# Designing a minibinder against UPF0738 protein AS29_015470

The target is UPF0738 protein AS29_015470 from Bacillaceae.

Target sequence: MNNKIEVLEASVKEEKLVLTGNSYNGEASELEAKGQILADSDNLAFVYILENPEHFTYLSIPAAHWPEVEKARTASLTVWARINEHEIELEQFFEELDELVQNIAGNANYGEEMEGKVSEVFAT

Starting binder: ESEIEKLIKKFKENPDDLSDEELKKLKDFLKSEGVKNVSSSFFKKKGKIPYIKLPYVPNKEAQALILAINKEARKNNKKIKEKLKKQ

Folding the sequences together gives this model.
């Protein structure tokens, strides 16, 4: 099932944060960035929403990569996904992440682990 | 188009235009698609800070509704936090 792609590596190149996903068995050039991030407390991850012609495809960003994401956020870099060697700009990434981090702060509804990890890694 | 699709469009345009019965239909739709953590306060009124923790959902209409709910919850949460700072 090709509805989830997990980020395996987050790296900063000049002016870009590149999130490299695992293998996607669809056509990566058909993926469209949807400009929204959801919290996935059960997996301690943020999910950026992509869409292919058949359904939404979720780019999962586990907490292990959040320190690199925070560096890029502080530097106001553009964010890109690399999936099957295809690069897609993740529009609205930090706008969405900023809003979500603020929503999680002081909000027990996300669960203690999610709230705590977000507060530990992301400056607000 | 289906009744659910019309209700989702109505929610996207203005959540306050939906009746309690219409909101229940949207909540029941999400439940039928396997979404577990959507509470009544999430939709528009109850709770001090609406939560937007939602599961992965492959159905396109259900996911579109979750995205719309997420945006509305963030707006409501911001308004609630602003009111609490004033109080």

Every structure and effect described here is a computational prediction, with no laboratory measurement behind it.

## 1. K60A+K81Q

K60A+K81Q reduces predicted binding, so the starting design remains the incumbent. In binder helix 3, K60 forms a salt bridge with target E51 and lies against H55 and F56, while K81 hydrogen-bonds to the target's Q102 backbone. Both replacements remove a positive charge, and the mutant cannot be placed reliably. Either could be responsible.

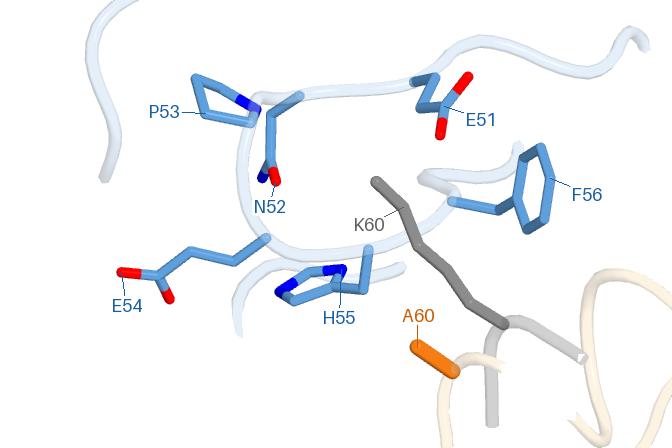
K60A, with the old side chain in gray, the new in orange and target E51, N52, P53, E54, H55 and F56 in blue. In every panel, a dashed line is a polar contact in that particular model; the text follows the consensus of the predictions, so the two can differ.

## 2. P50N+N70D

With P50N+N70D, predicted binding improves, and both replacements are carried forward. In helix 3, binder D70 keeps the asparagine's contact with target L38 and adds a hydrogen bond to Q36, which binder K71 now also touches. Loop position 50 only grazes target N109 with either residue. The carboxylate, a good hydrogen-bond acceptor, may explain the gain, but it is not tested alone.

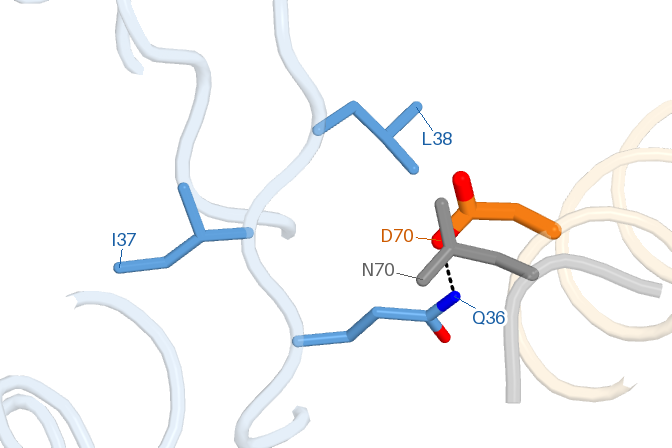
N70D beside target Q36, I37 and L38.

## 3. I49V+Q63V

I49V+Q63V improves predicted binding and becomes the incumbent. The binder's loop residue 49 goes from glancing contacts to a backbone hydrogen bond with target N109. In helix 3, V63 gives up glutamine's hydrogen bond to target Y58 but still meets F56, a suitable partner for a nonpolar side chain. Binder L54 gains target V47 and Y58, and binder Y56 exchanges other hydrogen bonds for one to D40, so the benefit may include a resettled loop.

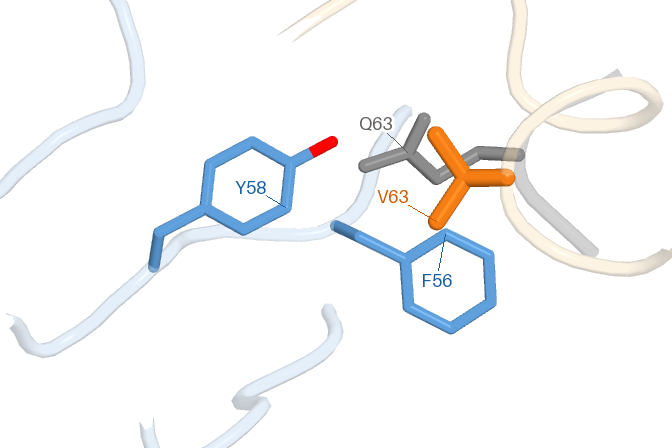
Q63V beside target F56 and Y58.

## 4. L67Q+K78Y

Predicted binding is greatly reduced by L67Q+K78Y, which is discarded. Binder L67, in helix 3, nestles among Q36, L38, I49 and F56 on the target's strands, while K78 pairs with target E99. Glutamine puts a polar group on a largely hydrophobic patch, and tyrosine cannot form the salt bridge. Either might explain why no dependable complex emerges.

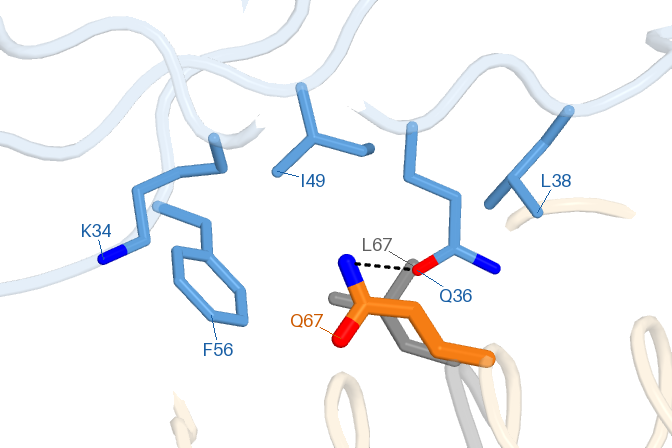
L67Q with target K34, Q36, L38, I49 and F56.

## 5. V57L+A64L

V57L+A64L reduces predicted binding, and the incumbent stands. Binder loop residue 57 turns a faint contact with target Y58 into a backbone hydrogen bond, and position 64 in helix 3 touches target F56 as before. However, binder K78 loses its salt bridge to target E99. The added bulk may disturb how the helix sits.

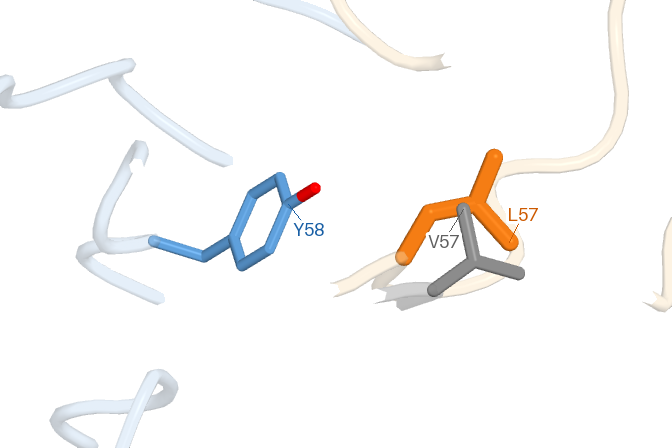
V57L beside target Y58.

## 6. K53Y+L67E

K53Y+L67E sharply reduces predicted binding and is not kept. Tyrosine removes the charge with which binder loop residue K53 pairs with target D42. Glutamate brings a charge to the patch of target L38, I49 and F56, where shedding water is probably costly. The binding mode becomes uncertain, as in the earlier mutant lacking L67.

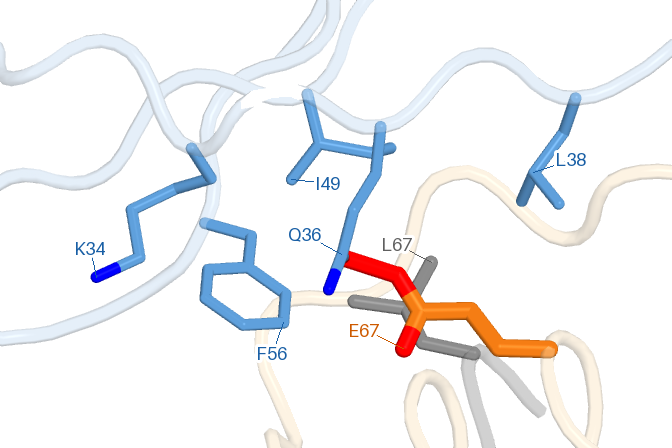
L67E with target K34, Q36, L38, I49 and F56.

## 7. I66L+R74F

For I66L+R74F, predicted binding is much reduced, and the incumbent is retained. In helix 3, binder I66 only brushes target L38, whereas R74 forms salt bridges with E96 and E99 and a hydrogen bond to the I37 backbone. Phenylalanine's ring can supply none of these polar links, making it the likelier reason that no reliable arrangement is found.

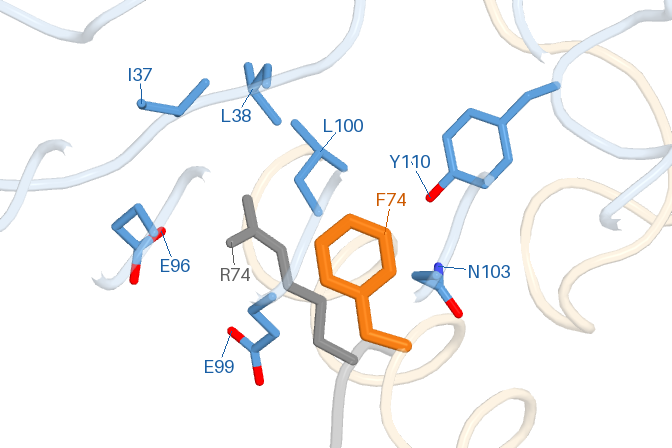
R74F with target I37, L38, E96, E99, L100, N103 and Y110.

## 8. Y51R+K81Y

Y51R+K81Y is set aside because predicted binding is reduced. Binder loop residue Y51 rests against target A39, N109 and Y110 and hydrogen-bonds to S41; arginine retains only Y110, perhaps for lack of a broad ring. Binder Y81 loses lysine's hydrogen bond to the target's Q102 backbone, and binder R74 loses its salt bridge to target E99. A new backbone bond from binder P55 to target Y58 apparently does not compensate.

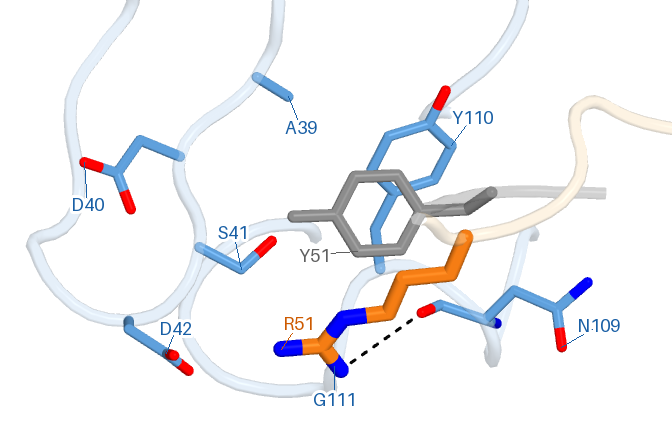
Y51R with target A39, D40, S41, D42, N109, Y110 and G111.

## 9. L54M+P55L

L54M+P55L leaves predicted binding essentially unchanged and is not adopted. Binder L54 touches target L38, V47 and Y58, but here neither M54 nor its loop neighbor L55 holds a lasting contact. The contacts do not explain why this loss costs so little.

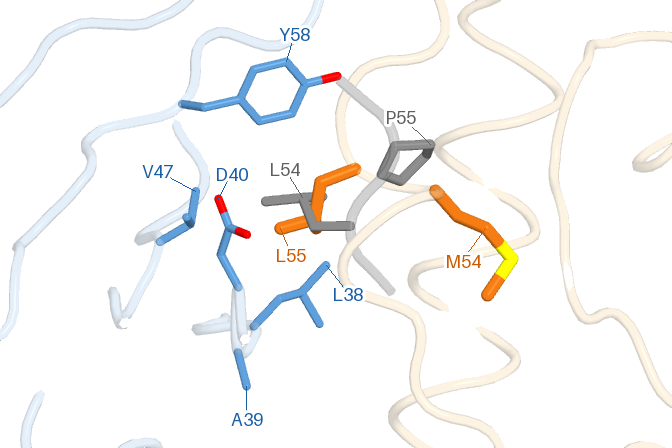
L54M+P55L with target L38, A39, D40, V47 and Y58.

## 10. L54M+N77D

L54M+N77D greatly improves predicted binding and becomes the incumbent. With binder P55 retained, M54 lies against target L38 and Y58 and forms a backbone-to-backbone hydrogen bond with A39. In helix 3, D77 gives up asparagine's hydrogen bond to target N103.

The binder loop also rearranges: V49 bonds through its backbone to target N103, N50 bonds to N107, and Y51 moves from N109 and Y110 to E99, while K53 loses its salt bridge to D42. D77 may free N103 for the loop, and flexible methionine may ease the fit, but neither replacement is isolated.

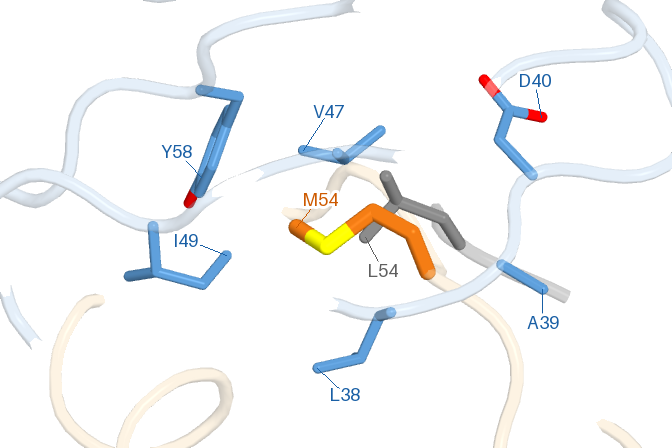
L54M with target L38, A39, D40, V47, I49 and Y58.

## 11. S32K+P55A

S32K+P55A brings a large reduction in predicted binding and is dropped. Binder position 32, in helix 2, has no stable target contact either way, and A55 only skims target Y58. Yet binder V49 and N50 lose their hydrogen bonds, and Y51 and K53 return to earlier partners. Proline's rigidity may support the incumbent's loop shape, which would fit P55L being tolerated before that shape appeared.

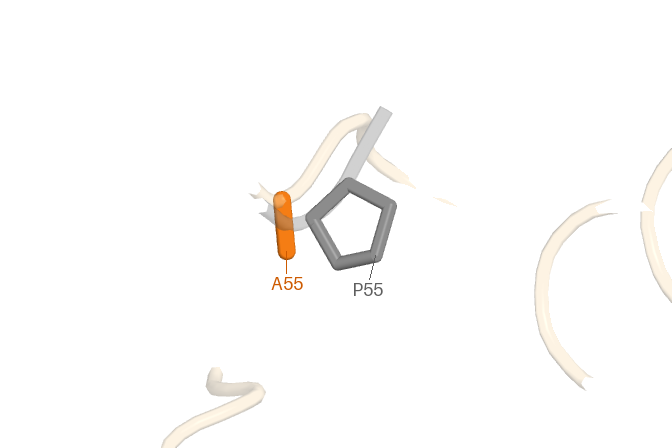
P55A, with no target residue close enough to be drawn.

## 12. Y56Q+A73S

Predicted binding is heavily reduced with Y56Q+A73S, so neither replacement is kept. Binder loop residue Y56 contacts target K4, D40 and Y58 and hydrogen-bonds to D40; glutamine, lacking the ring, merely grazes N2. Position 73 in helix 3 has no persistent target contact either way. The binder shifts, and its V49 and N50 hydrogen bonds disappear. The lost tyrosine contacts are a plausible cause, but serine may also contribute.

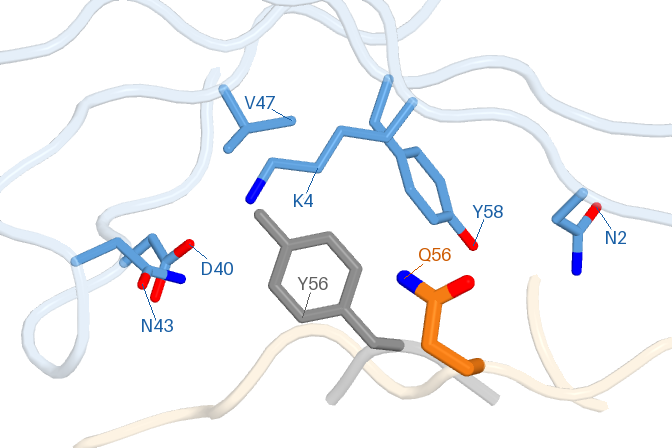
Y56Q with target N2, K4, D40, N43, V47 and Y58.

## 13. S40F+A64E

S40F+A64E greatly reduces predicted binding and is rejected. Binder loop position 40 has no regular target partner with either residue. Binder E64 still touches target F56, but sets a charge beside an aromatic ring that probably suits alanine better. The binder's V49 and N50 again lose their hydrogen bonds to target N103 and N107.

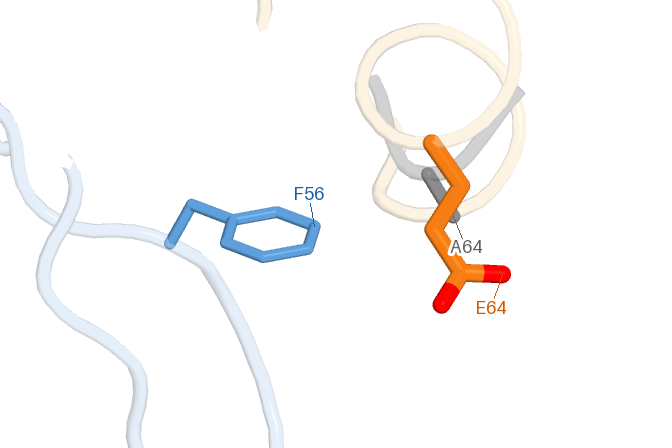
A64E beside target F56.

## 14. E1M+A64E

With E1M+A64E, predicted binding is reduced, and the incumbent holds. The binder's first residue makes no lasting target contact before or after. E64 keeps its contact with target F56 but comes close to target E51, suggesting repulsion between the carboxylates. Binder M54 gains target V47, apparently too little to offset this.

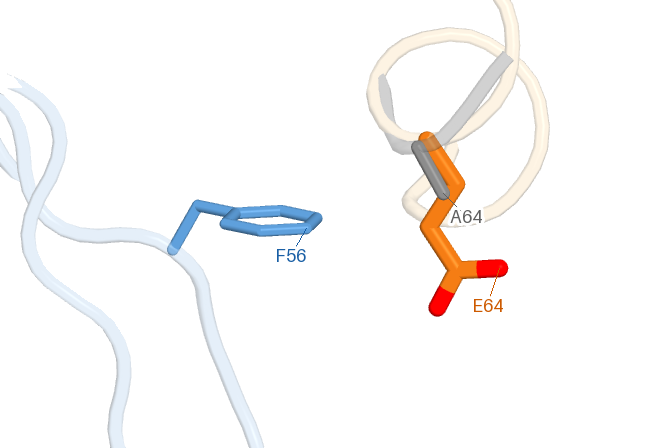
A64E next to target F56.

## 15. A64E+A73S

A64E+A73S, both in helix 3, reduces predicted binding severely and is discarded. Binder E64 still meets target F56, S73 has no stable partner, and binder Y56 loses target K4. These modest differences do not explain so large a drop. Serine favors helices less than alanine does, so an effect within the binder is possible.

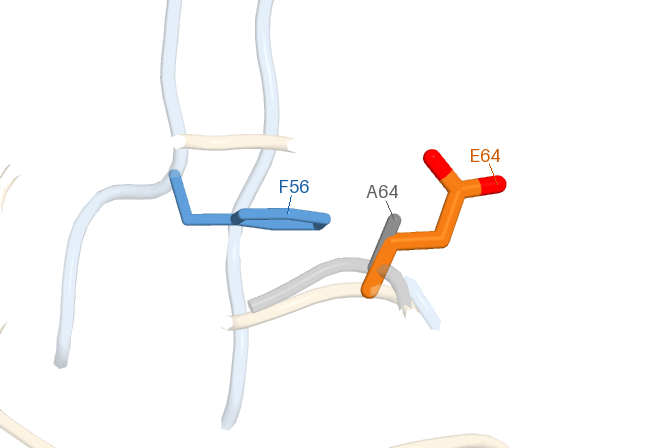
A64E and target F56.

## 16. A64E+K83A

A64E+K83A reduces predicted binding and is not retained. Binder position 83, late in helix 3, holds no target contact as either residue. E64 remains against target F56, while binder D70 loses L38. Every mutant containing A64E falls behind, whatever its partner, suggesting that glutamate suits this site poorly.

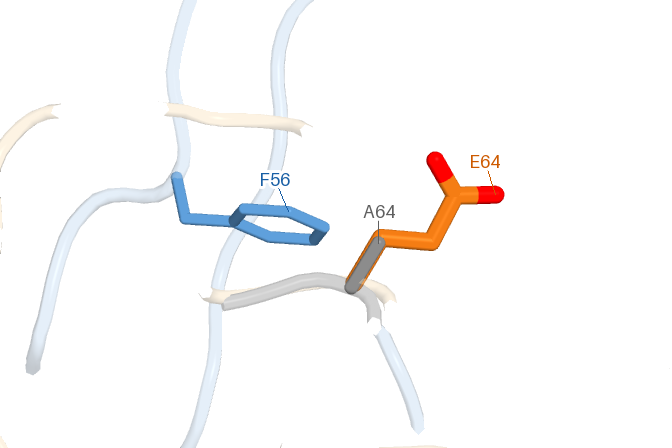
The A64E replacement with target F56.

## 17. I52L+A73S

Under I52L+A73S, predicted binding is strongly reduced, and the incumbent stays. Binder loop residue 52 loses its marginal contact with target L38, and neighboring Y51 and K53 lose theirs with target E99, N109 and Y110. Leucine's different branching may reshape the loop. However, every mutant containing A73S drops steeply, so A73 may matter despite making no steady target contact.

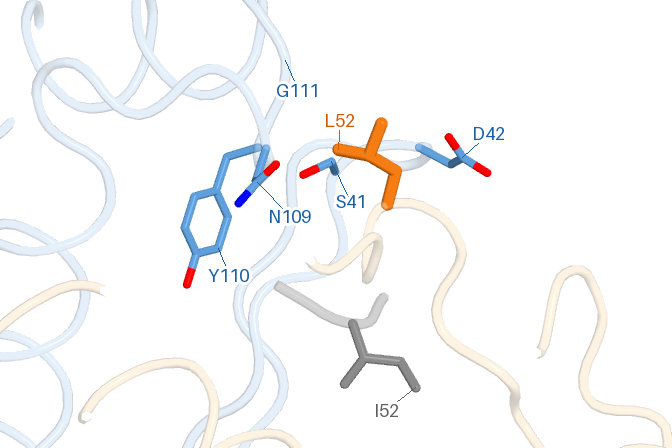
I52L, with the old binder laid onto the new pose, beside target S41, D42, N109, Y110 and G111.

## 18. L67A+R74I

L67A+R74I causes a large reduction in predicted binding and is not kept. Alanine is too short to reproduce binder L67's contacts with target K34, Q36, L38, I49 and F56. Isoleucine cannot replace R74's salt bridges to target E96 and E99 or its hydrogen bonds to the target backbone. With both helix 3 residues changed, the mutant cannot be positioned with confidence.

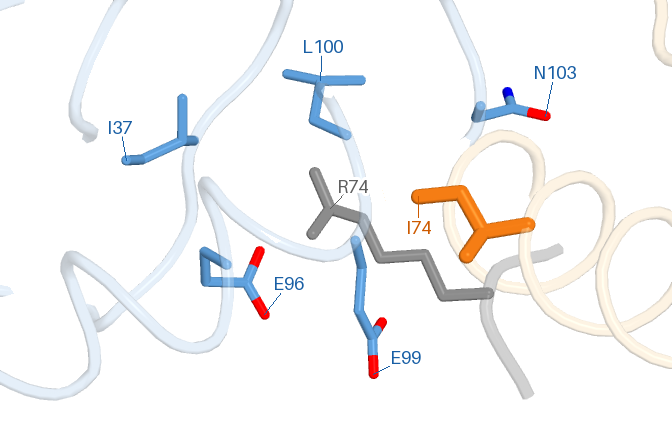
R74I with target I37, E96, E99, L100 and N103.

## The best design and what the target favors

The best design is mutant 10, carrying I49V+P50N+L54M+Q63V+N70D+N77D. Its predicted binding is greatly improved over the start, and its interface is modelled with confidence.

Final binder: ESEIEKLIKKFKENPDDLSDEELKKLKDFLKSEGVKNVSSSFFKKKGKVNYIKMPYVPNKEAVALILAIDKEARKNDKKIKEKLKKQ

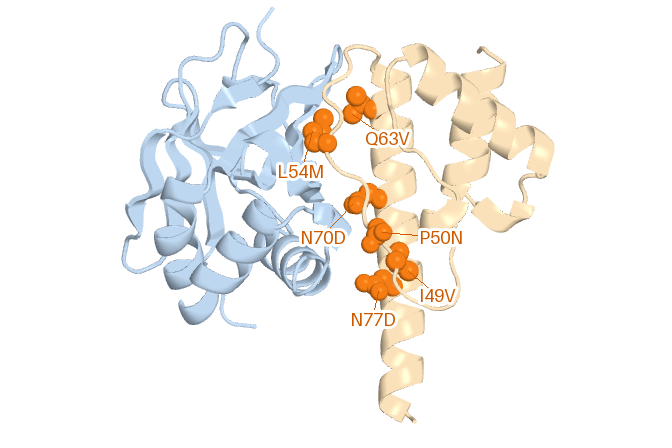
The final complex, with the target in pale blue, the binder in pale orange and side chains that differ from the start as orange spheres.

Because replacements come in pairs, preferences at single positions are inferences. The predictions favor nonpolar binder residues over the target's strands: L67 against L38, I49 and F56, compact V63 and A64 against F56, and M54 against L38 and Y58. Around these, they favor positive binder side chains facing target glutamates, with R74 at E96 and E99, K78 at E99 and K60 at E51. Binder D70 adds a hydrogen bond to target Q36.

In the binder loop, the favored arrangement has V49 and N50 hydrogen-bonded to target N103 and N107, Y51 against E99, L100 and N103, and Y56 against K4, D40 and Y58. It appears when M54 and D77 arrive together.

The predictions disfavor polar, charged or very small residues at binder position 67, nonpolar ones at 74, larger or acidic ones at 64, and loss of either loop tyrosine. They also favor keeping binder I52, P55 and A73, which have little direct contact but may help hold the binder's shape.